# Reading an acidic surface: a nanobody on a Mor activator domain

The target is a Mor transcription activator domain-containing protein from *Ruegeria* sp. ANG-R; the binder is a nanobody. The site poses a mixed chemical problem. Acidic side chains invite positive charge, but small and greasy residues lie between them, and basic residues sit close by. A binder must place charge precisely and still fit closely.

Structures and outcomes alike are computed, not measured, so experiments could tell a different story.

Target sequence: MVWKGDMADVADICGEDVALQLCERLPGIVVNVPKVVIETGYITKLDVDIAERLVAGFGGDRVYVPSQRPTFRETFAAIECLVDKGLTVPQIALRLGYTESWVRRCRKKAGAPQIPNKPDPRQLPLF

Starting binder sequence: EVQLVESGGGLVEAGGSLRLSCVASGLTLSKYAMAWFRQVPGQEREFVSHITRKSGRAYYADSVKGRFTISRDNAKNAMYLQMNELKPDDTAVYYCAADPASSYDYDSDEPYDFWGQGTQVTVSS

Folding the sequences together gives this model.
């Protein structure tokens, strides 16, 4: 599995199953890892053995858990599929669970033409 | 005041090597995911390499894989880019950058809050 950001560090230091459970149960969360396992905070969403390993590796640190977004390549392919169907950036973002800014950034990075925020021009007699 | 200062650029013949340095003041590099970007005048900034803040896992643009190596030395508060087998296409201004959030999109310039001034690398044929 290709890990990114803090999850790469978690996988390397604590184990891949720790990174997996964080992504599964706490997507998009900034976790302030306590120095010991406690009964409060986001740490309580994890299995005890997972929490113990996270505390051992990252106690007193902050861990950024991704929102389970796919890779850039997967993201761009999904976006372009919906562009081909005539969806606007807001519709694409809503459909895929992304922000409009992320959709625009992915397309800009790939060199794709800007698309309008309005409905597909092929469905409109104007312009 | 936060500063990132690149050094080690220069003129080198194709096939040669350079080692770039990025030294930080006003921040502790070990708390940041770090990257190198490069830019040719009139072109968009291009991702070169990234290193994670804790385990030091490294990522590279396809164009530099196998030739460039990113590393860090937390005791010196510094990051490095060893550039081997240099090609004329590697000619650019090289920038170091720091991302406090260790963002998912490490190969975009958007998440990086701190940037150096750049160091020129010129590879002659």
């Amino acid at each position: 599995m290709v890990w990114k950001g803090d999850m790469a560090d978690v996988a390397d230091i604590c184990g891949e199953d720790v990174a997996l459970q964080l992504c599964e149960r706490l997507p998009g969360i900034v976790v302030n890892v306590p120095k010991v396992v406690i009964e409060t905070g986001y740490i309580t969403k994890l299995d005890v053995d997972i929490a113990e390993r996270l505390v051992a590796g990252f106690g007193g640190d902050r861990v950024y858990v991704p929102s389970q977004r796919p890779t850039f390549r997967e993201t761009f392919a999904a976006i372009e599929c919906l562009v081909d169907k005539g969806l606007t950036v807001p519709q694409i973002a809503l459909r895929l669970g992304y922000t409009e800014s992320w959709v625009r950034r992915c397309r800009k990075k790939a060199g794709a033409p800007q698309i309008p925020n309005k409905p597909d021009p092929r469905q409109l007699p104007l312009f | 005041e936060v500063q990132l200062v690149e050094s080690g650029g220069g003129l080198v013949e194709a096939g040669g090597s350079l080692r770039l340095s990025c030294v930080a003041s006003g921040l502790t590099l070990s708390k940041y995911a770090m990257a190198w970007f490069r830019q040719v005048p009139g072109q968009e900034r291009e991702f070169v390499s990234h290193i994670t803040r804790k385990s030091g896992r490294a990522y590279y643009a396809d164009s530099v894989k196998g030739r460039f190596t990113i590393s860090r030395d937390n005791a010196k508060n510094a990051m490095y880019l060893q550039m081997n087998e240099l090609k004329p296409d590697d000619t650019a201004v090289y920038y170091c950058a720091a991302d406090p959030a260790s963002s998912y999109d490490y190969d975009s310039d958007e998440p990086y809050d701190f940037w150096g001034q750049g160091t020129q690398v010129t590879v002659s044929s």

Numbering runs sequentially along each chain, so it differs from standard antibody schemes. On the target, Asp6, Asp9, Asp12 and Asp61 supply the negative charge, Ala8, Ile13 and Phe58 the greasy surface, and Lys4 and Arg62 the positive charge. The binder reaches them with two loops, CDR2 and CDR3. Each round alters the reference, the best design so far, and a change is carried forward only if it is predicted to improve on it.

## 1. Arg57Val

This change is in CDR2. According to the prediction, Arg57Val makes the binder worse at holding the target, so the reference stays. The binder's Arg57 packs against target Ala8 and forms a salt bridge with target Asp12. With Val57 the model settles on no reliable placement. Valine carries no charge to answer Asp12, which probably explains the loss.

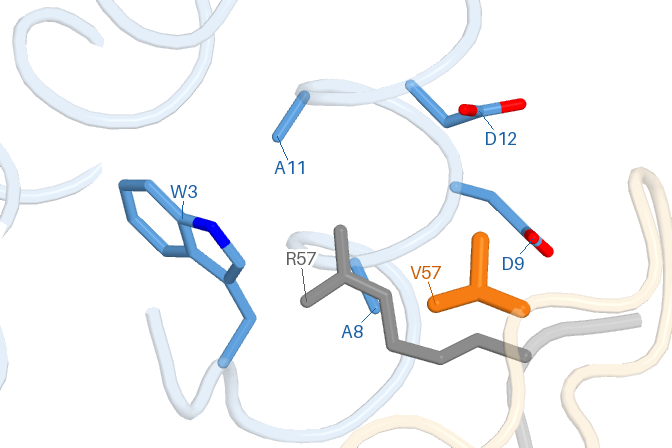
Arg57Val, with the old side chain in gray, the new one in orange and target residues, including Ala8 and Asp12, in blue. Only one of the repeated predictions is pictured each time, with dashes for its possible hydrogen bonds; the text goes by what most predictions agree on, which may be fewer bonds.

## 2. Pro100Tyr/Asp107Glu

Both changes are in CDR3. Mutant: Pro100Tyr/Asp107Glu; predicted classification: affinity-enhancing. The pair becomes the new reference. Binder Pro100 only grazes target Tyr64, whereas Tyr100 packs on target Arg62 and hydrogen-bonds to it through its own backbone. The binder's Lys31 gains a backbone hydrogen bond to Arg62 too. Residue 107 has no steady target contact before or after. The larger, aromatic Tyr100 may be what helps, but the two changes are not tested apart.

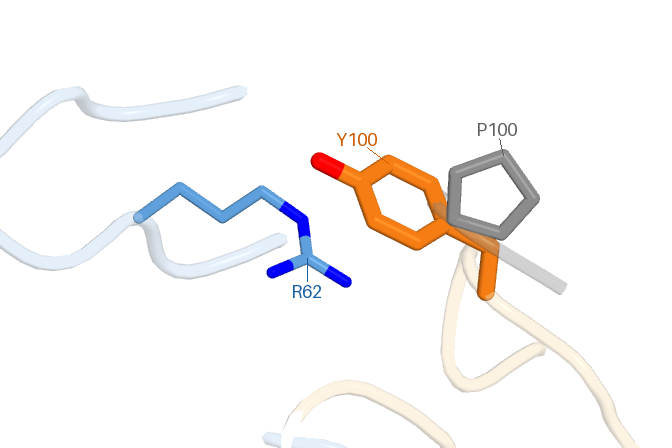
Pro100Tyr beside target Arg62.

## 3. Lys54Tyr

Back in CDR2, the change is Lys54Tyr. For the binder in complex with the target, this variant is predicted to be a strongly affinity-reducing change, and the reference stays. Lys54 forms a salt bridge with target Asp61, packs on target Asp9, Ile13 and Phe58, and makes a backbone hydrogen bond to Asp9. Tyr54 has no dependable modelled position. Tyrosine can offer aromatic surface but not the positive charge, a likely reason for the large drop.

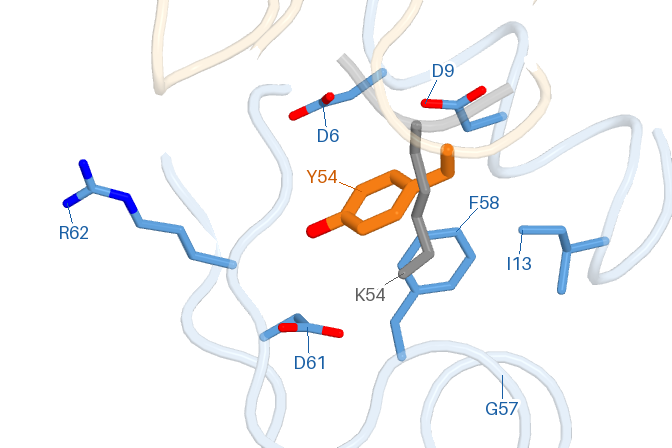
Lys54Tyr among target residues including Asp9, Ile13, Phe58 and Asp61.

## 4. Ser55Lys

The next CDR2 residue changes from small and polar to long and positive. If Ser55Lys is engineered into this binder, the target is expected to find it a looser partner; the reference stays. Ser55 hydrogen-bonds to target Asp9 and Asp12 and packs on both, as well as on target Ile13. Lys55 cannot be placed with confidence. Its charge should suit the aspartates, so its bulk is the likelier problem.

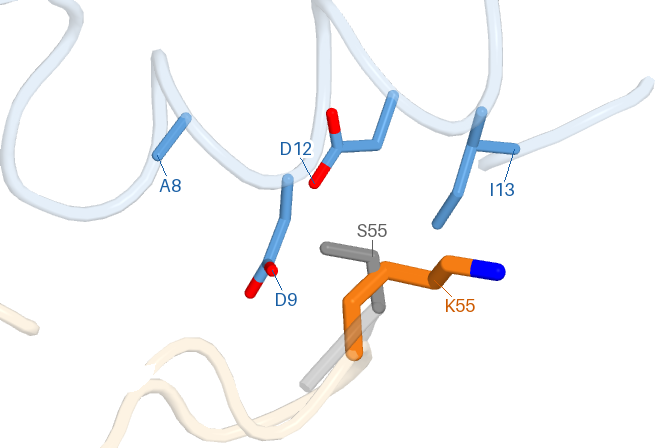
Ser55Lys near target Ala8, Asp9, Asp12 and Ile13.

## 5. Ser55Leu

The same serine now becomes greasy. If Ser55Leu is made, the binder is predicted to bind the target far worse, and the reference stays. The serine's hydrogen bonds to target Asp9 and Asp12 are again at stake, and the model finds no trustworthy arrangement for Leu55. Leucine is both larger than serine and unable to hydrogen-bond through its side chain, so it plausibly fails on both counts.

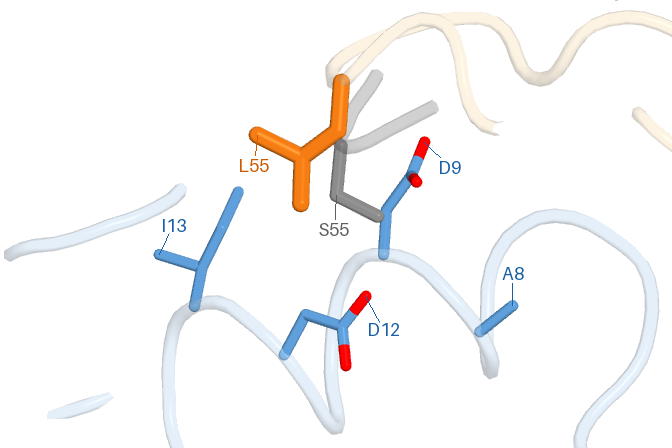
Ser55Leu near target Ala8, Asp9, Asp12 and Ile13.

## 6. Arg53Thr

This CDR2 change swaps a long, charged side chain for a short, neutral one. Comment attached to Arg53Thr: it seems to hurt binding badly, by prediction. The reference stays. Arg53 forms salt bridges with target Asp6 and Asp61, and its side chain hydrogen-bonds to the backbone of target Arg62, despite the like charge nearby. Thr53 has no reliable pose. Losing the positive charge between two acids probably outweighs any relief from Arg62.

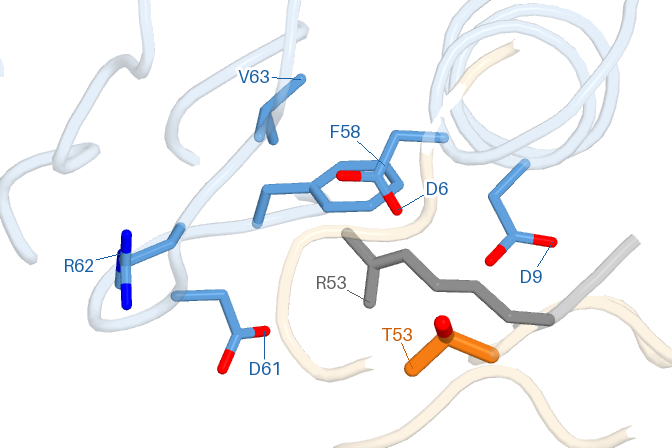
Arg53Thr with target residues including Asp6, Asp61 and Arg62.

## 7. Lys54Arg

Position 54 in CDR2 changes again, this time from one positive side chain to another. According to the prediction, Lys54Arg makes the binder better at holding the target, and it becomes the new reference. Arg54 keeps the salt bridge with target Asp61, the packing on Asp9, Ile13 and Phe58, and the backbone hydrogen bond to Asp9. Its side chain adds a hydrogen bond to the backbone of target Gly57, which may account for the gain.

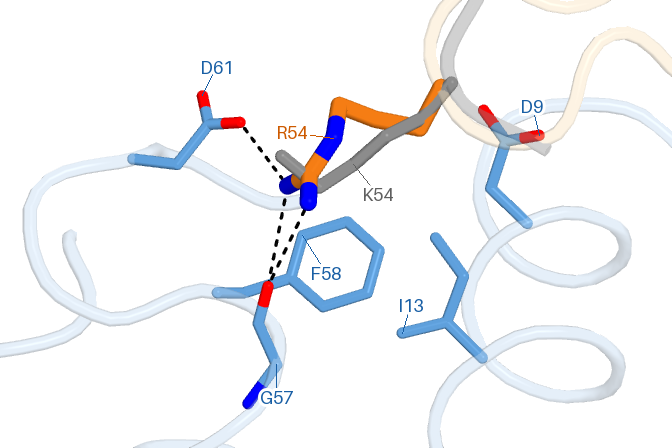
Lys54Arg with target Asp9, Ile13, Gly57, Phe58 and Asp61.

## 8. Tyr100Glu/Glu107Asp

Two CDR3 positions change, the second returning to its starting residue. Mutant: Tyr100Glu/Glu107Asp; predicted classification: strongly affinity-reducing. The reference stays. Tyr100 packs on target Arg62 and hydrogen-bonds to it through its backbone, while Glu107 merely skims target Arg73. Neither replacement is placed confidently. Glutamate might have been expected to attract Arg62, so the loss of aromatic surface may matter more, though the pair cannot be separated.

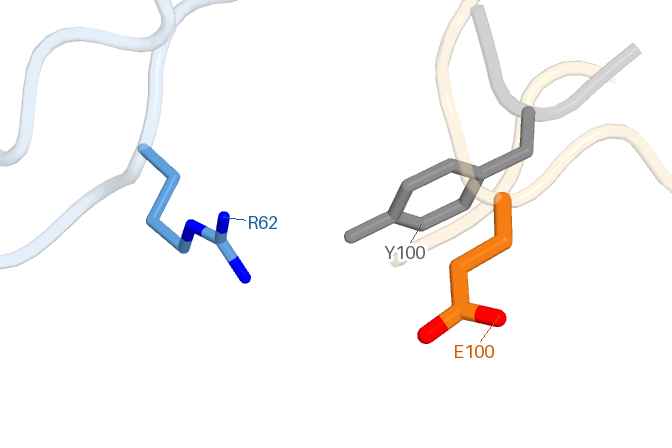
Tyr100Glu beside target Arg62.

## 9. Tyr100Gln/Ser103Asn/Ser108Glu

Three CDR3 residues change together. For the binder in complex with the target, this triple variant is predicted to be a strongly affinity-reducing change, and the reference stays. Tyr100 has the firm contacts with target Arg62; Ser103 and Ser108 only brush target Gly5 and Phe72, respectively. None of the new side chains has a dependable position. Losing the aromatic ring at 100 is a plausible cause, but any of the three could contribute.

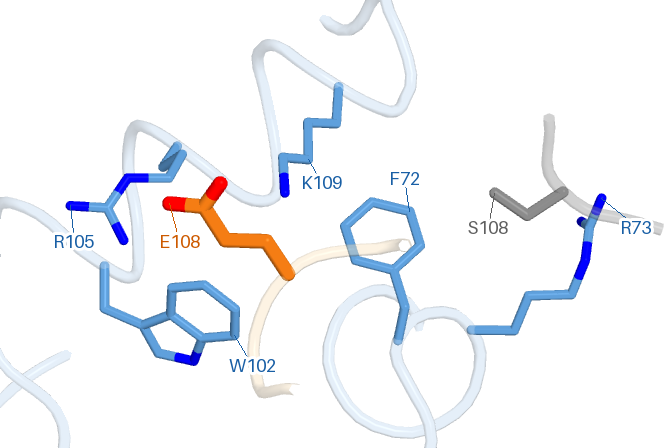
Ser108Glu, laid onto the earlier design's pose, near target residues including Phe72, Arg73 and Lys109.

## 10. Glu110Phe

Late in CDR3, an acidic residue becomes aromatic. If Glu110Phe is engineered into this binder, the target is expected to find it a looser partner; the reference stays. Glu110 packs on target Lys109 and forms a salt bridge with it. Phe110 still packs on Lys109 and adds target Phe72, but it has no charge to pair with the lysine. That lost pairing probably costs more than the new packing returns.

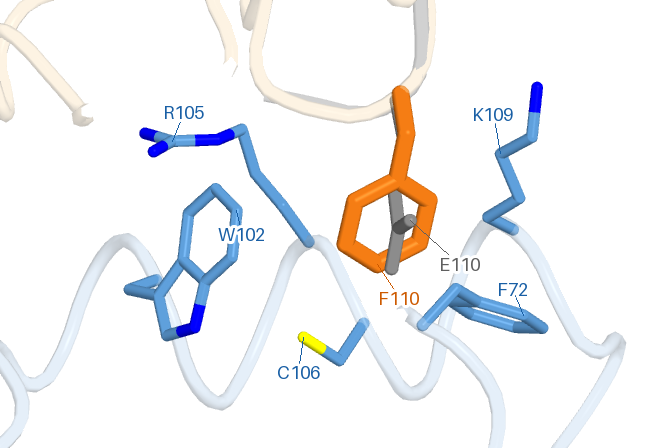
Glu110Phe near target residues including Phe72 and Lys109, with the old binder laid onto the new pose.

## 11. Tyr106Ile

In CDR3, an aromatic residue gives way to a smaller, greasy one. If Tyr106Ile is made, the binder is predicted to bind the target better, and this is the new reference. Both Tyr106 and Ile106 pack on target Lys4. Elsewhere, the side chain of binder Tyr104 gains a hydrogen bond to the backbone of target Val2. Perhaps the smaller side chain lets the loop settle more favorably.

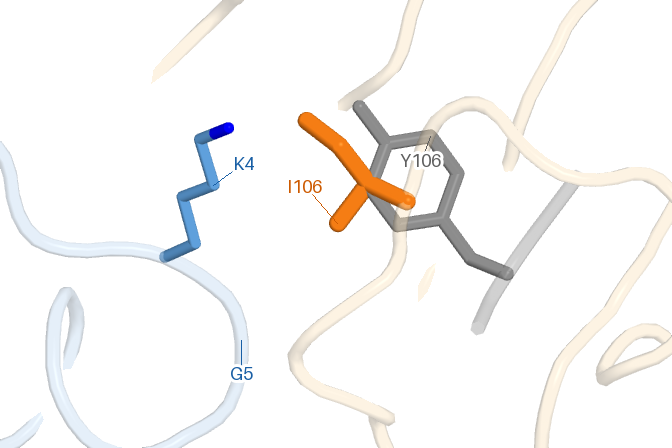
Tyr106Ile beside target Lys4 and Gly5.

## 12. Pro111Gly

This change lies near the end of CDR3. Comment attached to Pro111Gly: it seems to hurt binding, by prediction, and the reference stays. Neither Pro111 nor Gly111 has a steady contact with the target, so contacts do not explain the result. Glycine is more flexible than proline, and a less ordered loop is one possibility.

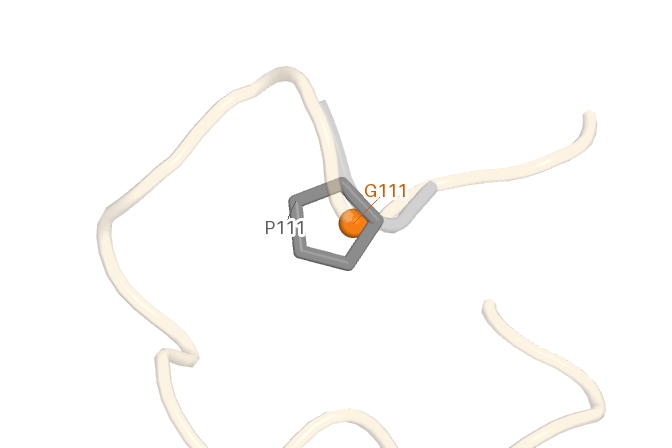
Pro111Gly, with the old binder laid onto the new pose; no target residue is close enough to be drawn.

## 13. Tyr59Ser

This change, in CDR2, trims a large aromatic to a small polar residue. According to the prediction, Tyr59Ser makes the binder worse at holding the target; the reference stays. Tyr59's side chain hydrogen-bonds to the backbone of target Trp3 and packs on target Lys4. Ser59 has no steady contact, although binder Ala101 now packs on target Tyr64. Serine is probably too small to replace what tyrosine provides.

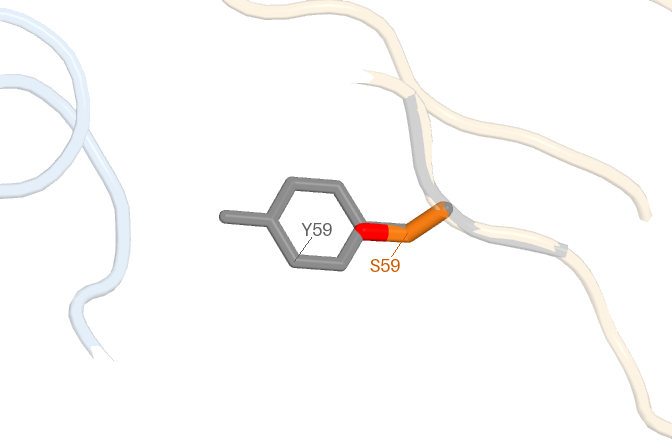
Tyr59Ser, with the old binder laid onto the new pose; no target residue is close enough to be drawn.

## 14. Ser55Tyr

Position 55 in CDR2 now receives a large aromatic that keeps a hydroxyl group. Mutant: Ser55Tyr; predicted classification: strongly affinity-reducing. The reference stays. Once more, the serine's contacts with target Asp9, Asp12 and Ile13 are at risk, and Tyr55 has no confident placement. Since a hydroxyl is still present, size is the likelier obstacle.

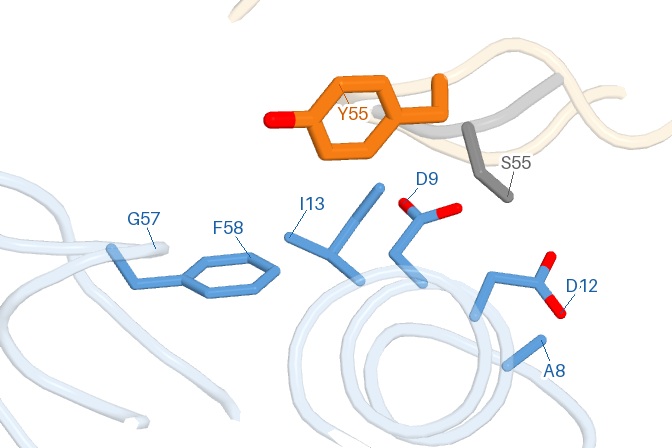
Ser55Tyr near target residues including Asp9, Asp12, Ile13 and Phe58.

## 15. Ala101Ser/Ser102Gly/Tyr104Asn

Three CDR3 residues change at once. For the binder in complex with the target, this triple variant is predicted to be an affinity-enhancing change, and it becomes the reference. Residue 101 stays at the margin of target Asp6, Arg62 and Tyr64. Gly102 keeps a backbone-to-backbone hydrogen bond with target Asp6 but loses the serine's side-chain hydrogen bond and packing. Asn104 still packs on target Lys4 and Pro66, without the tyrosine's hydrogen bond to Val2. The listed contacts shrink, so they do not explain the gain, and no single change can claim it.

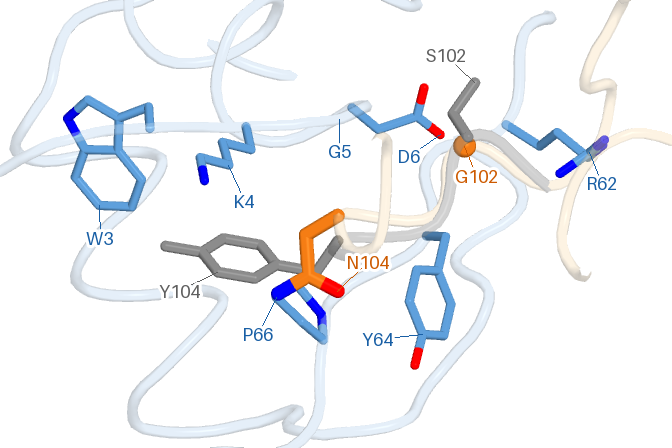
Ser102Gly and Tyr104Asn with target residues including Lys4, Gly5, Asp6 and Pro66.

## The final design

The design from round 15 is the overall best, predicted to bind far better than the starting one.

Final binder sequence: EVQLVESGGGLVEAGGSLRLSCVASGLTLSKYAMAWFRQVPGQEREFVSHITRRSGRAYYADSVKGRFTISRDNAKNAMYLQMNELKPDDTAVYYCAADYSGSNDIESDEPYDFWGQGTQVTVSS

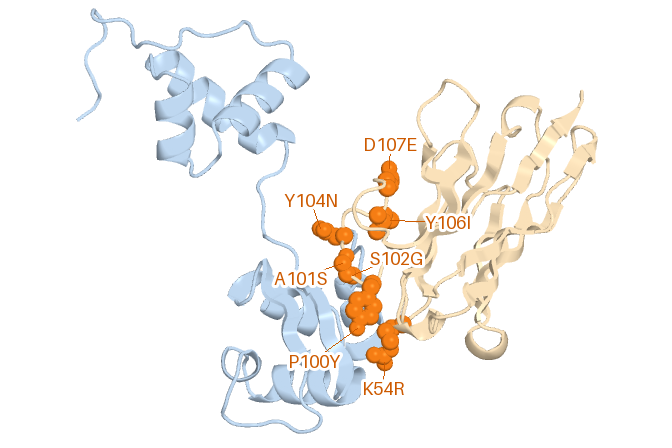
The whole final complex, with the target in pale blue, the binder in pale orange and the side chains that differ from the start as orange spheres.

## What this target wants from a binder

The predictions favor a CDR2 that brings positive charge to the acidic patch. Arginine suits position 53, facing target Asp6 and Asp61, and position 57, facing Asp12. At 54, arginine is favored over lysine, and tyrosine fares far worse. Between these, position 55 wants a small serine beside Asp9 and Asp12: lysine, leucine and tyrosine all lose. Position 59 favors tyrosine over serine, near target Trp3 and Lys4.

In CDR3, tyrosine at 100 accompanies the better designs beside target Arg62, while glutamate and glutamine appear in much worse ones, always with other changes. Isoleucine is favored over tyrosine at 106, against Lys4. Glutamate at 110 suits Lys109 better than phenylalanine does, and proline at 111 is preferred to glycine without a contact to explain it. Serine, glycine and asparagine at 101, 102 and 104 are favored only as a set.

What to avoid, then, is removing charge that faces an opposite charge, crowding position 55, and judging a change by its contacts alone.